# Side-chain swaps in a nanobody against a DUF5666 domain-containing protein

The target was a DUF5666 domain-containing protein from Pseudonocardiaceae.

Target sequence: MRKLLLLVPVVLLLSGCASEWNGEVRFKVRTIGEISSGPVVALDVDGDKPSGTLEQLTSGVTKPDQLPAGVKVGDVVVCSVRQHDANGFDGGNTETAIGPCKRA

Starting nanobody, numbered sequentially rather than by an antibody scheme: QVQLVESGGGLVQAGGSLRLSCAASGFTLSDYLAAWFRRAPGKEREFVAAISSSGRLTFYTDSVKGRFTISRDHAKNTVSLQMNSLRPEDTAVYYCATLNLDTNVQYWGQGTRVTVSA

The predicted pose of the binder on its target:
Amino acid sequence: MRKLLLLVPVVLLLSGCASEWNGEVRFKVRTIGEISSGPVVALDVDGDKPSGTLEQLTSGVTKPDQLPAGVKVGDVVVCSVRQHDANGFDGGNTETAIGPCKRA
Amino acid sequence: QVQLVESGGGLVQAGGSLRLSCAASGFTLSDYLAAWFRRAPGKEREFVAAISSSGRLTFYTDSVKGRFTISRDHAKNTVSLQMNSLRPEDTAVYYCATLNLDTNVQYWGQGTRVTVSA
Repeated sequence: MRKLLLLVPVVLLLSGCASEWNGEVRFKVRTIGEISSGPVVALDVDGDKPSGTLEQLTSGVTKPDQLPAGVKVGDVVVCSVRQHDANGFDGGNTETAIGPCKRA
Repeated sequence: QVQLVESGGGLVQAGGSLRLSCAASGFTLSDYLAAWFRRAPGKEREFVAAISSSGRLTFYTDSVKGRFTISRDHAKNTVSLQMNSLRPEDTAVYYCATLNLDTNVQYWGQGTRVTVSA
């Protein structure tokens, strides 16, 4: 009987590993005006902030092509969000991407 | 490592001026749209100003137009916010943010506190 083959993969949790978080987040649309290099949409988290994120997410930006057609200021959307931190030990900033989004 | 760090916050009387700076390391700001957001006590973060990656175009929320000027310095890899004619309602933590329009990736700084006393 092999009762001693239960290896604990604790070593896989070494410091400095890249981390990722993915989720869907509700945002209220706060429109930024158009700028010639590309319009930008400002978003505020609508309701409770997501938990377990690599960096606290309270607001963000995205491109208009990530929103469904006809979205206006004050509308609520649900967006895919990805956060990535290549090395949590070095104090670097978290990468965040918001979109695509759909109507709530 | 990627870092985005704000500086220049402080205490100022109403009518005064401050210049905030946002410095990037580990990436080149010239590929990014840059923006300033702020969070007033008890409120959510709100948009303040943005500047295109080229620096040719700027956009401001209505409450700061004519008082705030966003600019960028490619040689120093920085974005700045000149804040003039400050009012108590401008009191907030100010955050620098960047967005790559090709990848949709954004970075956020940790914020710098601005307090405007009456």

Every structure and outcome here was predicted by computation, and none was measured in an assay.

(1) Per the model, A34G probably enhanced recognition of the target. Neither alanine nor glycine at this CDR1 position held a steady contact with it. Elsewhere, binder R45 gained a hydrogen bond to target S59 and binder F59 met target E34, while binder N104 lost its hydrogen bond to target T62. Removing the methyl group may have let neighbouring residues settle differently. This mutant became the parent.

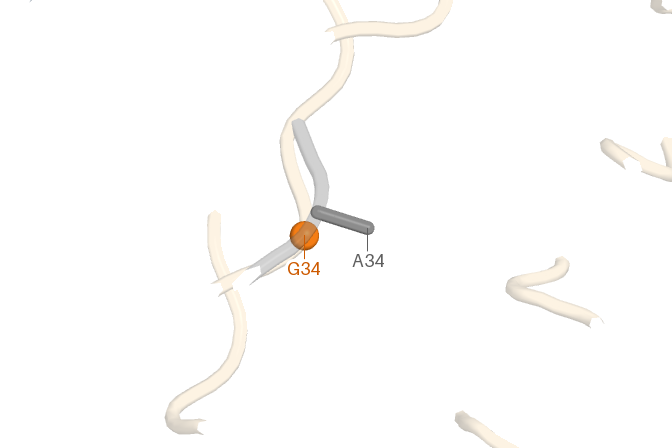
The A34G site, with no target residue near enough to draw; close-ups show the old side chain in gray, the new one in orange and target residues in blue. In every panel, a dashed line is a polar contact in that particular model; the text follows the consensus of the predictions, so the two can differ.

(2) Following L33Q+L101H+N104P, predicted binding was sharply reduced. In the parent, L33 of CDR1 lay against target V40, while L101 and N104 of CDR3 both touched target K63, and N104 hydrogen-bonded to the backbone of target I98. The mutant could not be placed reliably on the target, so its contacts were unknown and no single swap could be blamed.

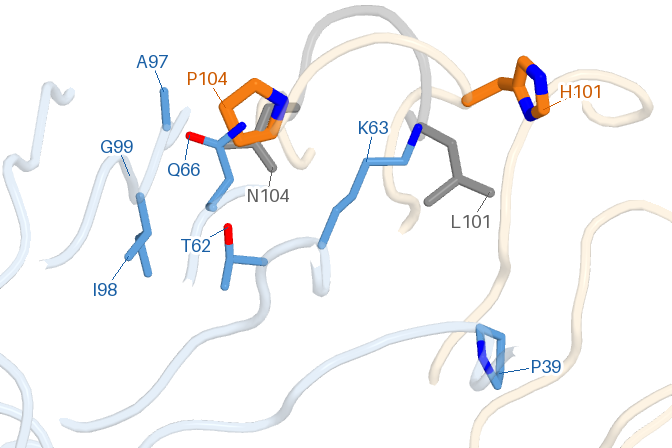
N104P and L101H, with target P39, T62, K63, Q66 and I98.

(3) In comparison to the parent, the binder carrying N104I+Q106T showed a large loss of predicted affinity. Both CDR3 amides had formed hydrogen bonds to the target's main chain, N104 at I98 and Q106 at V61. No dependable complex emerged. Two β-branched side chains may have fitted poorly along these target strands, but their effects could not be separated.

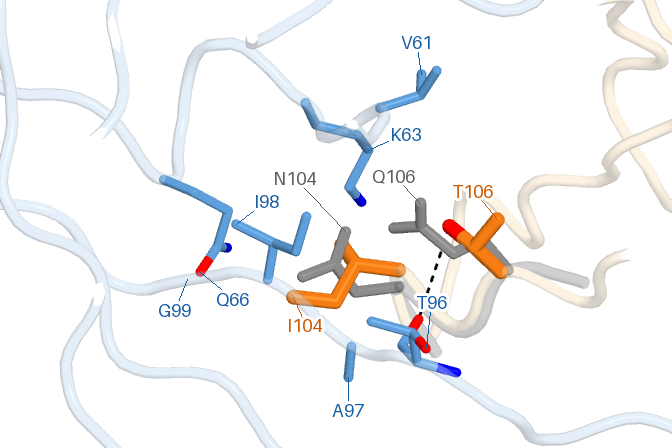
N104I and Q106T, with target V61, K63, T96 and I98.

(4) The thing to know about Y107H is that it weakened the modelled interaction. The CDR3 tyrosine had covered target T94 and E95 and hydrogen-bonded to E95. Histidine kept only the packing against E95, and the main-chain bond between binder V2 and target N93 also disappeared. The smaller ring probably could not span the same stretch of strand.

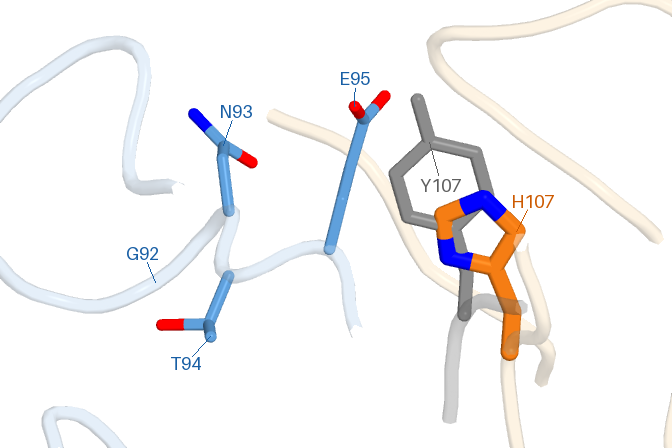
Y107H beside target G92, N93, T94 and E95.

(5) According to the model, L101T+N104F+V105T probably impaired recognition severely. These CDR3 positions had engaged target K63, the backbone of target I98 and, through binder V105, target E95. Phenylalanine cannot make asparagine's side-chain hydrogen bonds, but with three swaps and no trustworthy structure, that was only one possible cause.

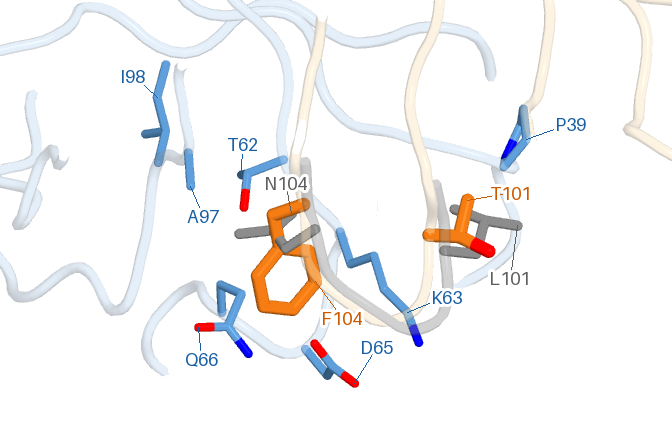
N104F and L101T, with target T62, K63, Q66 and I98.

(6) After V105T+Q106I, computed binding fell steeply. In the parent's CDR3, V105 rested on target E95, and Q106 lay against target V61 and T96 with hydrogen bonds to both backbones. The swaps made the first position more polar and the second nonpolar. The mutant's orientation on the target was uncertain, leaving no contacts to explain the loss.

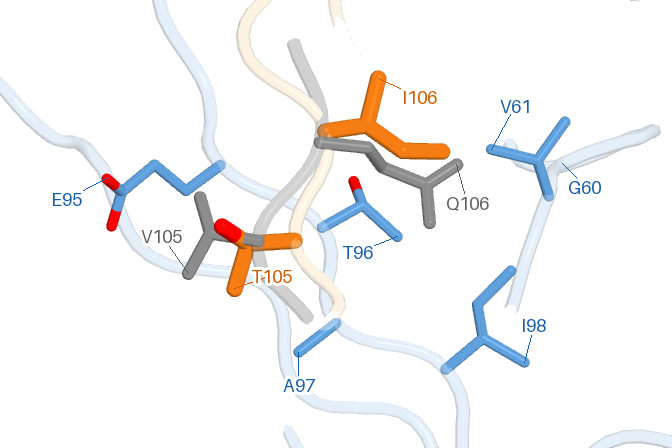
Q106I and V105T, with target V61, E95, T96 and I98.

(7) Relative to the parent, the binder carrying L57M+L101F+Q106P had far lower predicted affinity and no well-defined position on the target. L57 of CDR2 had only grazed target S36 and S37, whereas binder L101 had engaged target K63 and binder Q106 had paired backbone to backbone with target T96. Proline lacks a backbone NH and could have disrupted that pairing, although it was not tested alone.

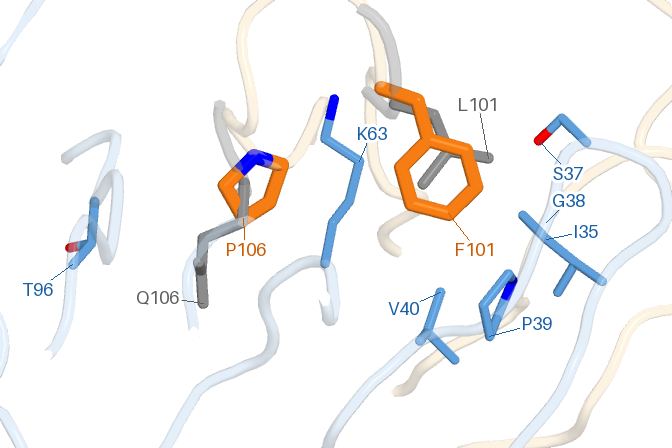
L101F and Q106P, with target S37, V40, K63 and T96.

(8) The main point about L101V+D102A+Y107G is that it greatly weakened the predicted interaction. Binder L101 had contacted target K63, which binder D102 only brushed. Glycine removed the whole ring that had lain over target T94 and E95, plausibly adding to the loss, but the modelled complex was too uncertain to confirm this.

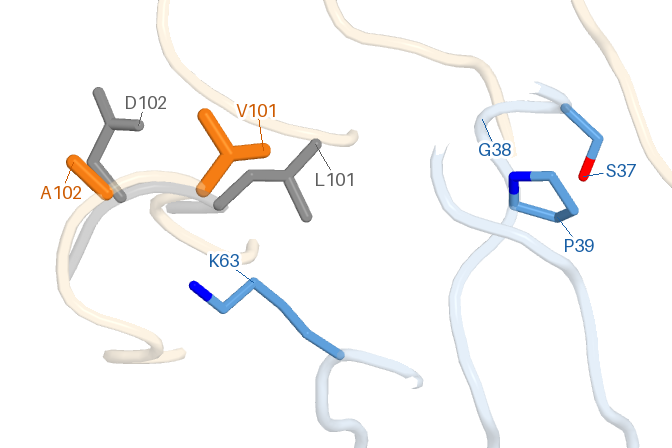
L101V and D102A near target S37, G38, P39 and K63.

(9) Per the model, L57S probably improved recognition of the target. Leucine at this CDR2 position had scarcely reached target S36 and S37. Serine nestled against target I35 and S36 and hydrogen-bonded to the S36 backbone, while binder F59 shifted from target E34 to target T31. A small hydroxyl side chain apparently suited the main chain of this loop better than a bulky hydrocarbon. The mutant became the parent.

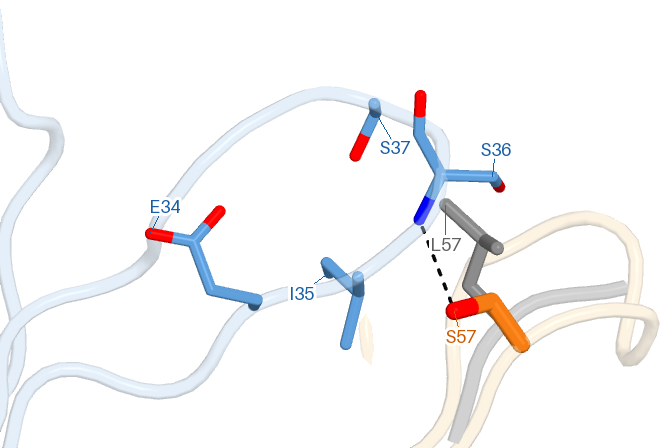
L57S beside target E34, I35, S36 and S37.

(10) Following L101Y+D102W+N104Q in CDR3, predicted binding was greatly reduced. The tyrosine spread over target S37, G38, V40 and K63 and bonded to the backbone of target P39, but the tryptophan found no steady partner. Glutamine lost asparagine's hydrogen bond to target I98, and binder L33 left target V40. Extra contact at one position evidently did not offset the other changes.

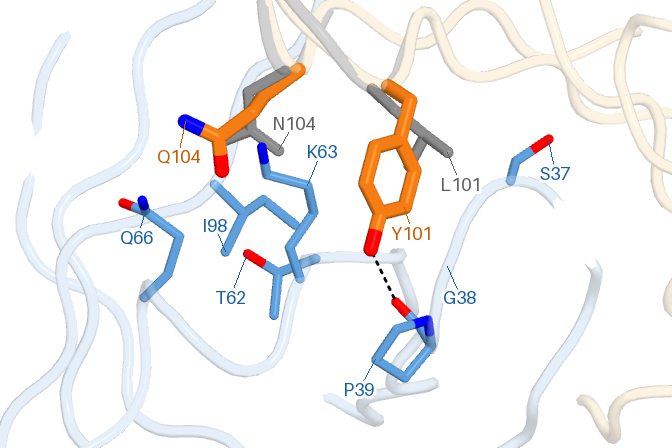
N104Q and L101Y, with target S37, P39, K63, Q66 and I98.

(11) In comparison to the parent, the binder carrying L101E showed essentially no change in predicted affinity. The leucine's backbone had hydrogen-bonded to target K63, whereas glutamate merely skimmed target S37 and K63, forming no salt bridge despite the opposite charge. Binder N104 also lost its packing against that lysine. These contacts seemed dispensable here, and the parent was retained.

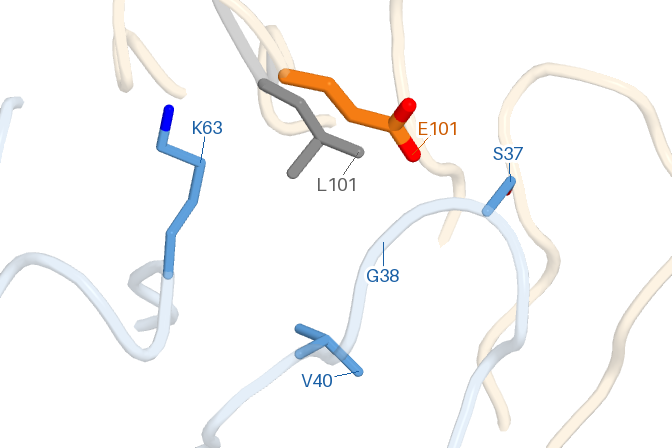
L101E near target S37, G38, V40 and K63.

(12) The thing to know about Y107N is that it weakened the computed interaction. Tyrosine had lain along target N93, T94 and E95, with a hydrogen bond to E95, and asparagine hardly reached any of them. As with histidine, the bond between binder V2 and target N93 was lost. New hydrogen bonds from binder N104 to target T62 and K63 did not compensate. Polarity without tyrosine's reach appeared insufficient.

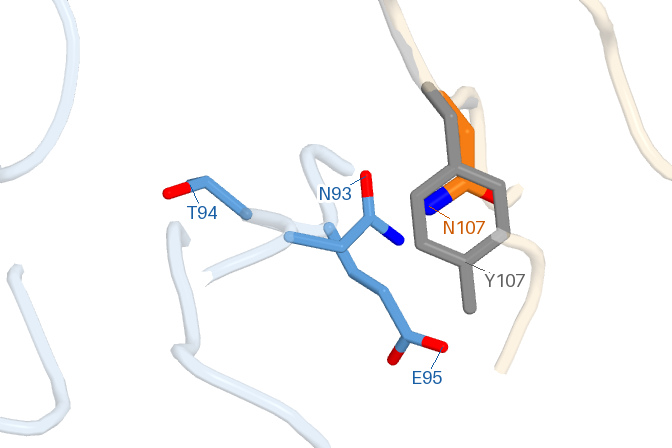
Y107N beside target N93, T94 and E95.

(13) By the model's account, S54H+L99Q probably impaired recognition. In CDR2, histidine just grazed target S37, where serine had made no steady contact. In CDR3, glutamine kept leucine's contacts with target V61 and T62. Placing a polar amide against valine may have carried a desolvation cost, but the contacts themselves did not explain the loss.

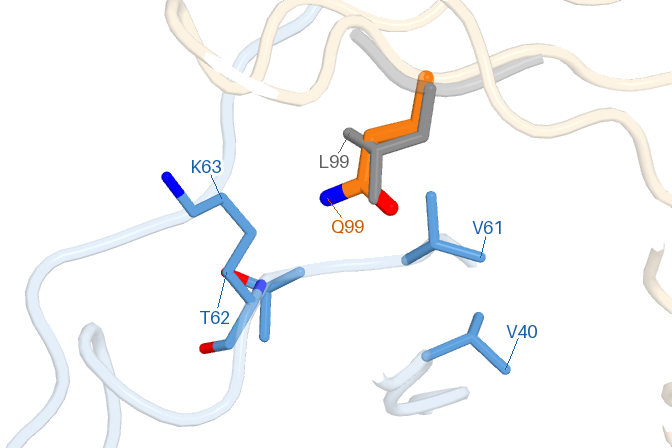
L99Q with target V40, V61, T62 and K63.

(14) Following D31T+R56D, predicted binding was enhanced. Neither binder position, 31 in CDR1 or 56 in CDR2, touched the target steadily before or after. Binder Q1 gained contact with target G92, and binder F59 with target I35. The benefit may have come indirectly, through loop shape or charge distribution, and could not be assigned to either swap. Both passed into the new parent.

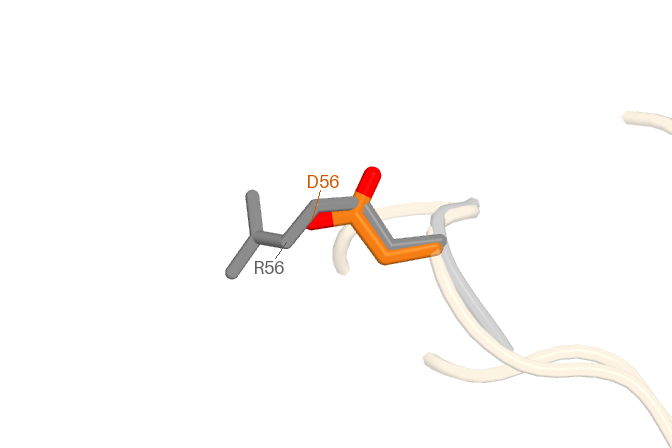
The R56D site, with no target residue close enough to be drawn.

(15) Compared with the parent, the binder carrying D102P+N104L+V105Y showed a large drop in modelled affinity. Leucine stayed against target K63 and Q66 and reached A97, but lacked the hydrogen bond to target I98. Tyrosine extended across target E95, T96 and A97, while proline made no lasting contact. Binder Q1 and L4 lost their links to target G92 and N93, suggesting that the altered CDR3 also disturbed the nanobody's N-terminus.

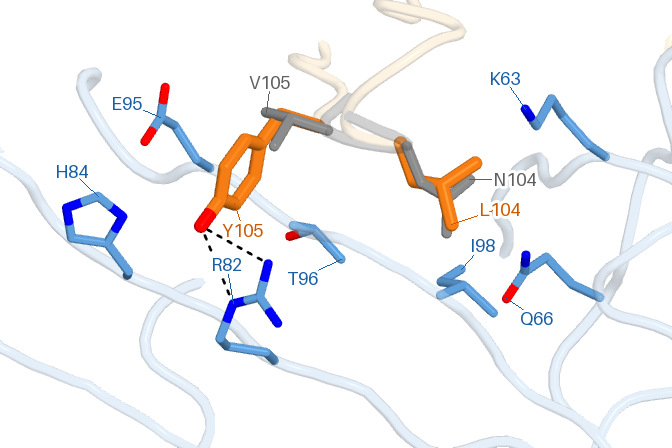
N104L and V105Y, with target K63, Q66, E95, T96 and I98.

(16) The main point about T58A+L101E+V105I is that it strengthened the predicted interaction. This time glutamate formed a salt bridge with target K63 and a hydrogen bond to target S37, replacing leucine's packing and backbone bond at K63. Isoleucine kept valine's contact with target E95, and binder position 58 in CDR2 remained peripheral. Since L101E alone had been neutral in an earlier parent, any benefit from it probably depended on the other swaps. All three were carried forward.

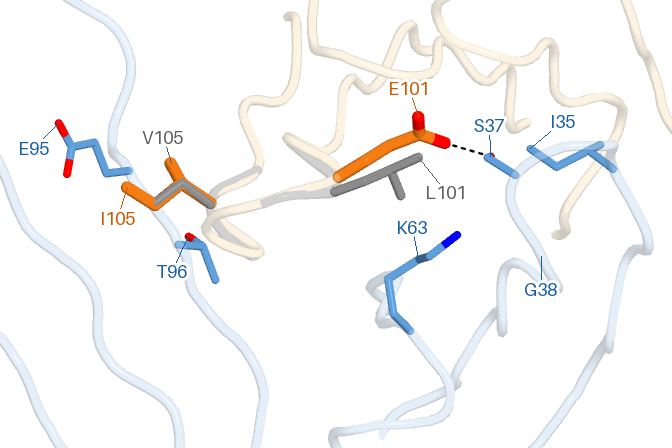
L101E and V105I, with target S37, K63, E95 and T96.

(17) Per the model, S52H+Y107K probably impaired recognition by a wide margin. Lysine formed a salt bridge with target E95 but gave up tyrosine's contacts with target N93 and T94. In CDR2, histidine met target P39, where serine had lightly touched target I35, S36 and S37. Binder L4 lost its hydrogen bond to target N93, and binder E46 its salt bridge with target R30. Either swap could have driven these wider changes.

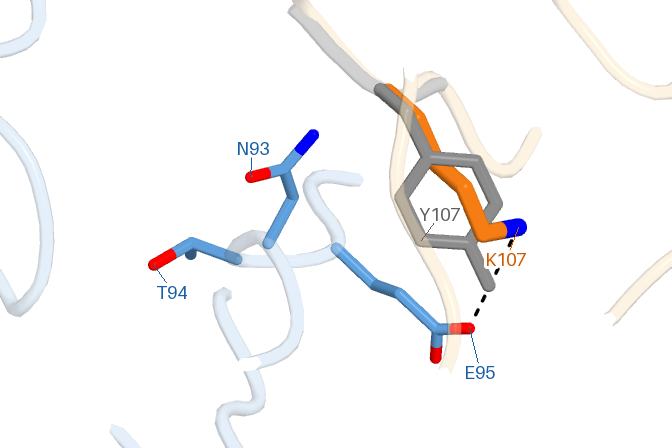
Y107K beside target N93, T94 and E95.

(18) Following Q106I, predicted binding was essentially unaltered. Isoleucine lost the hydrogen bond to target V61, but kept the packing against target V61 and T96 and the main-chain bond to T96, and also reached target I98. Binder N104 lost its bonds to target T62 and I98. Added nonpolar contact may have balanced these losses. The result suggested that mutant 6 owed its outcome partly to V105T or to its different parent. The swap was not kept.

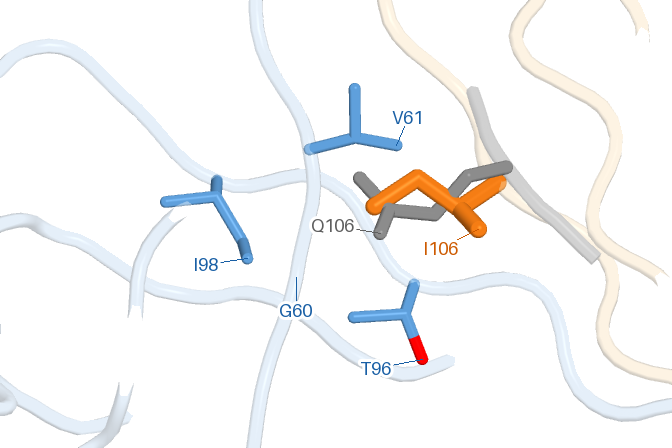
Q106I with target G60, V61, T96 and I98.

The best design was mutant 16, which carried D31T+A34G+R56D+L57S+T58A+L101E+V105I. It was predicted to bind far better than the starting nanobody, and its interface was modelled with confidence.

Final sequence: QVQLVESGGGLVQAGGSLRLSCAASGFTLSTYLGAWFRRAPGKEREFVAAISSSGDSAFYTDSVKGRFTISRDHAKNTVSLQMNSLRPEDTAVYYCATLNEDTNIQYWGQGTRVTVSA

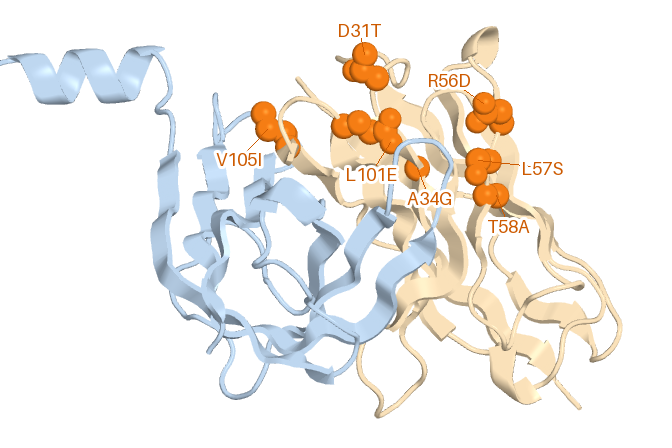
The final complex, with the target in pale blue, the binder in pale orange and side chains that differ from the start as orange spheres.

Against this target, the predictions favored a CDR3 lying along the strands that hold target V61 and T96. The clearest preference was for tyrosine at binder position 107, covering target N93 to E95. Position 106 accepted glutamine or isoleucine, both paired with the backbone of target T96. Evidence from combined swaps, and thus less certain, favored leucine at binder 99, asparagine at 104, valine or isoleucine at 105, and glutamate at 101 where it could reach target K63 and S37.

Outside CDR3, the predictions favored glycine at binder 34 and a small hydrogen-bonding residue at 57, facing target S36, to which binder D56 also bonded in the final complex. The framework contributed too, though it was never varied: binder V2, L4 and W108 bonded to target N93, binder F37 and F47 covered target A42, and binder E46 paired with target R30.

The changes to avoid, on these predictions, were replacing binder Y107 and making multiple swaps that included binder N104 or Q106. Broader aromatic contact or a new salt bridge did not secure a predicted gain when established contacts were lost alongside it.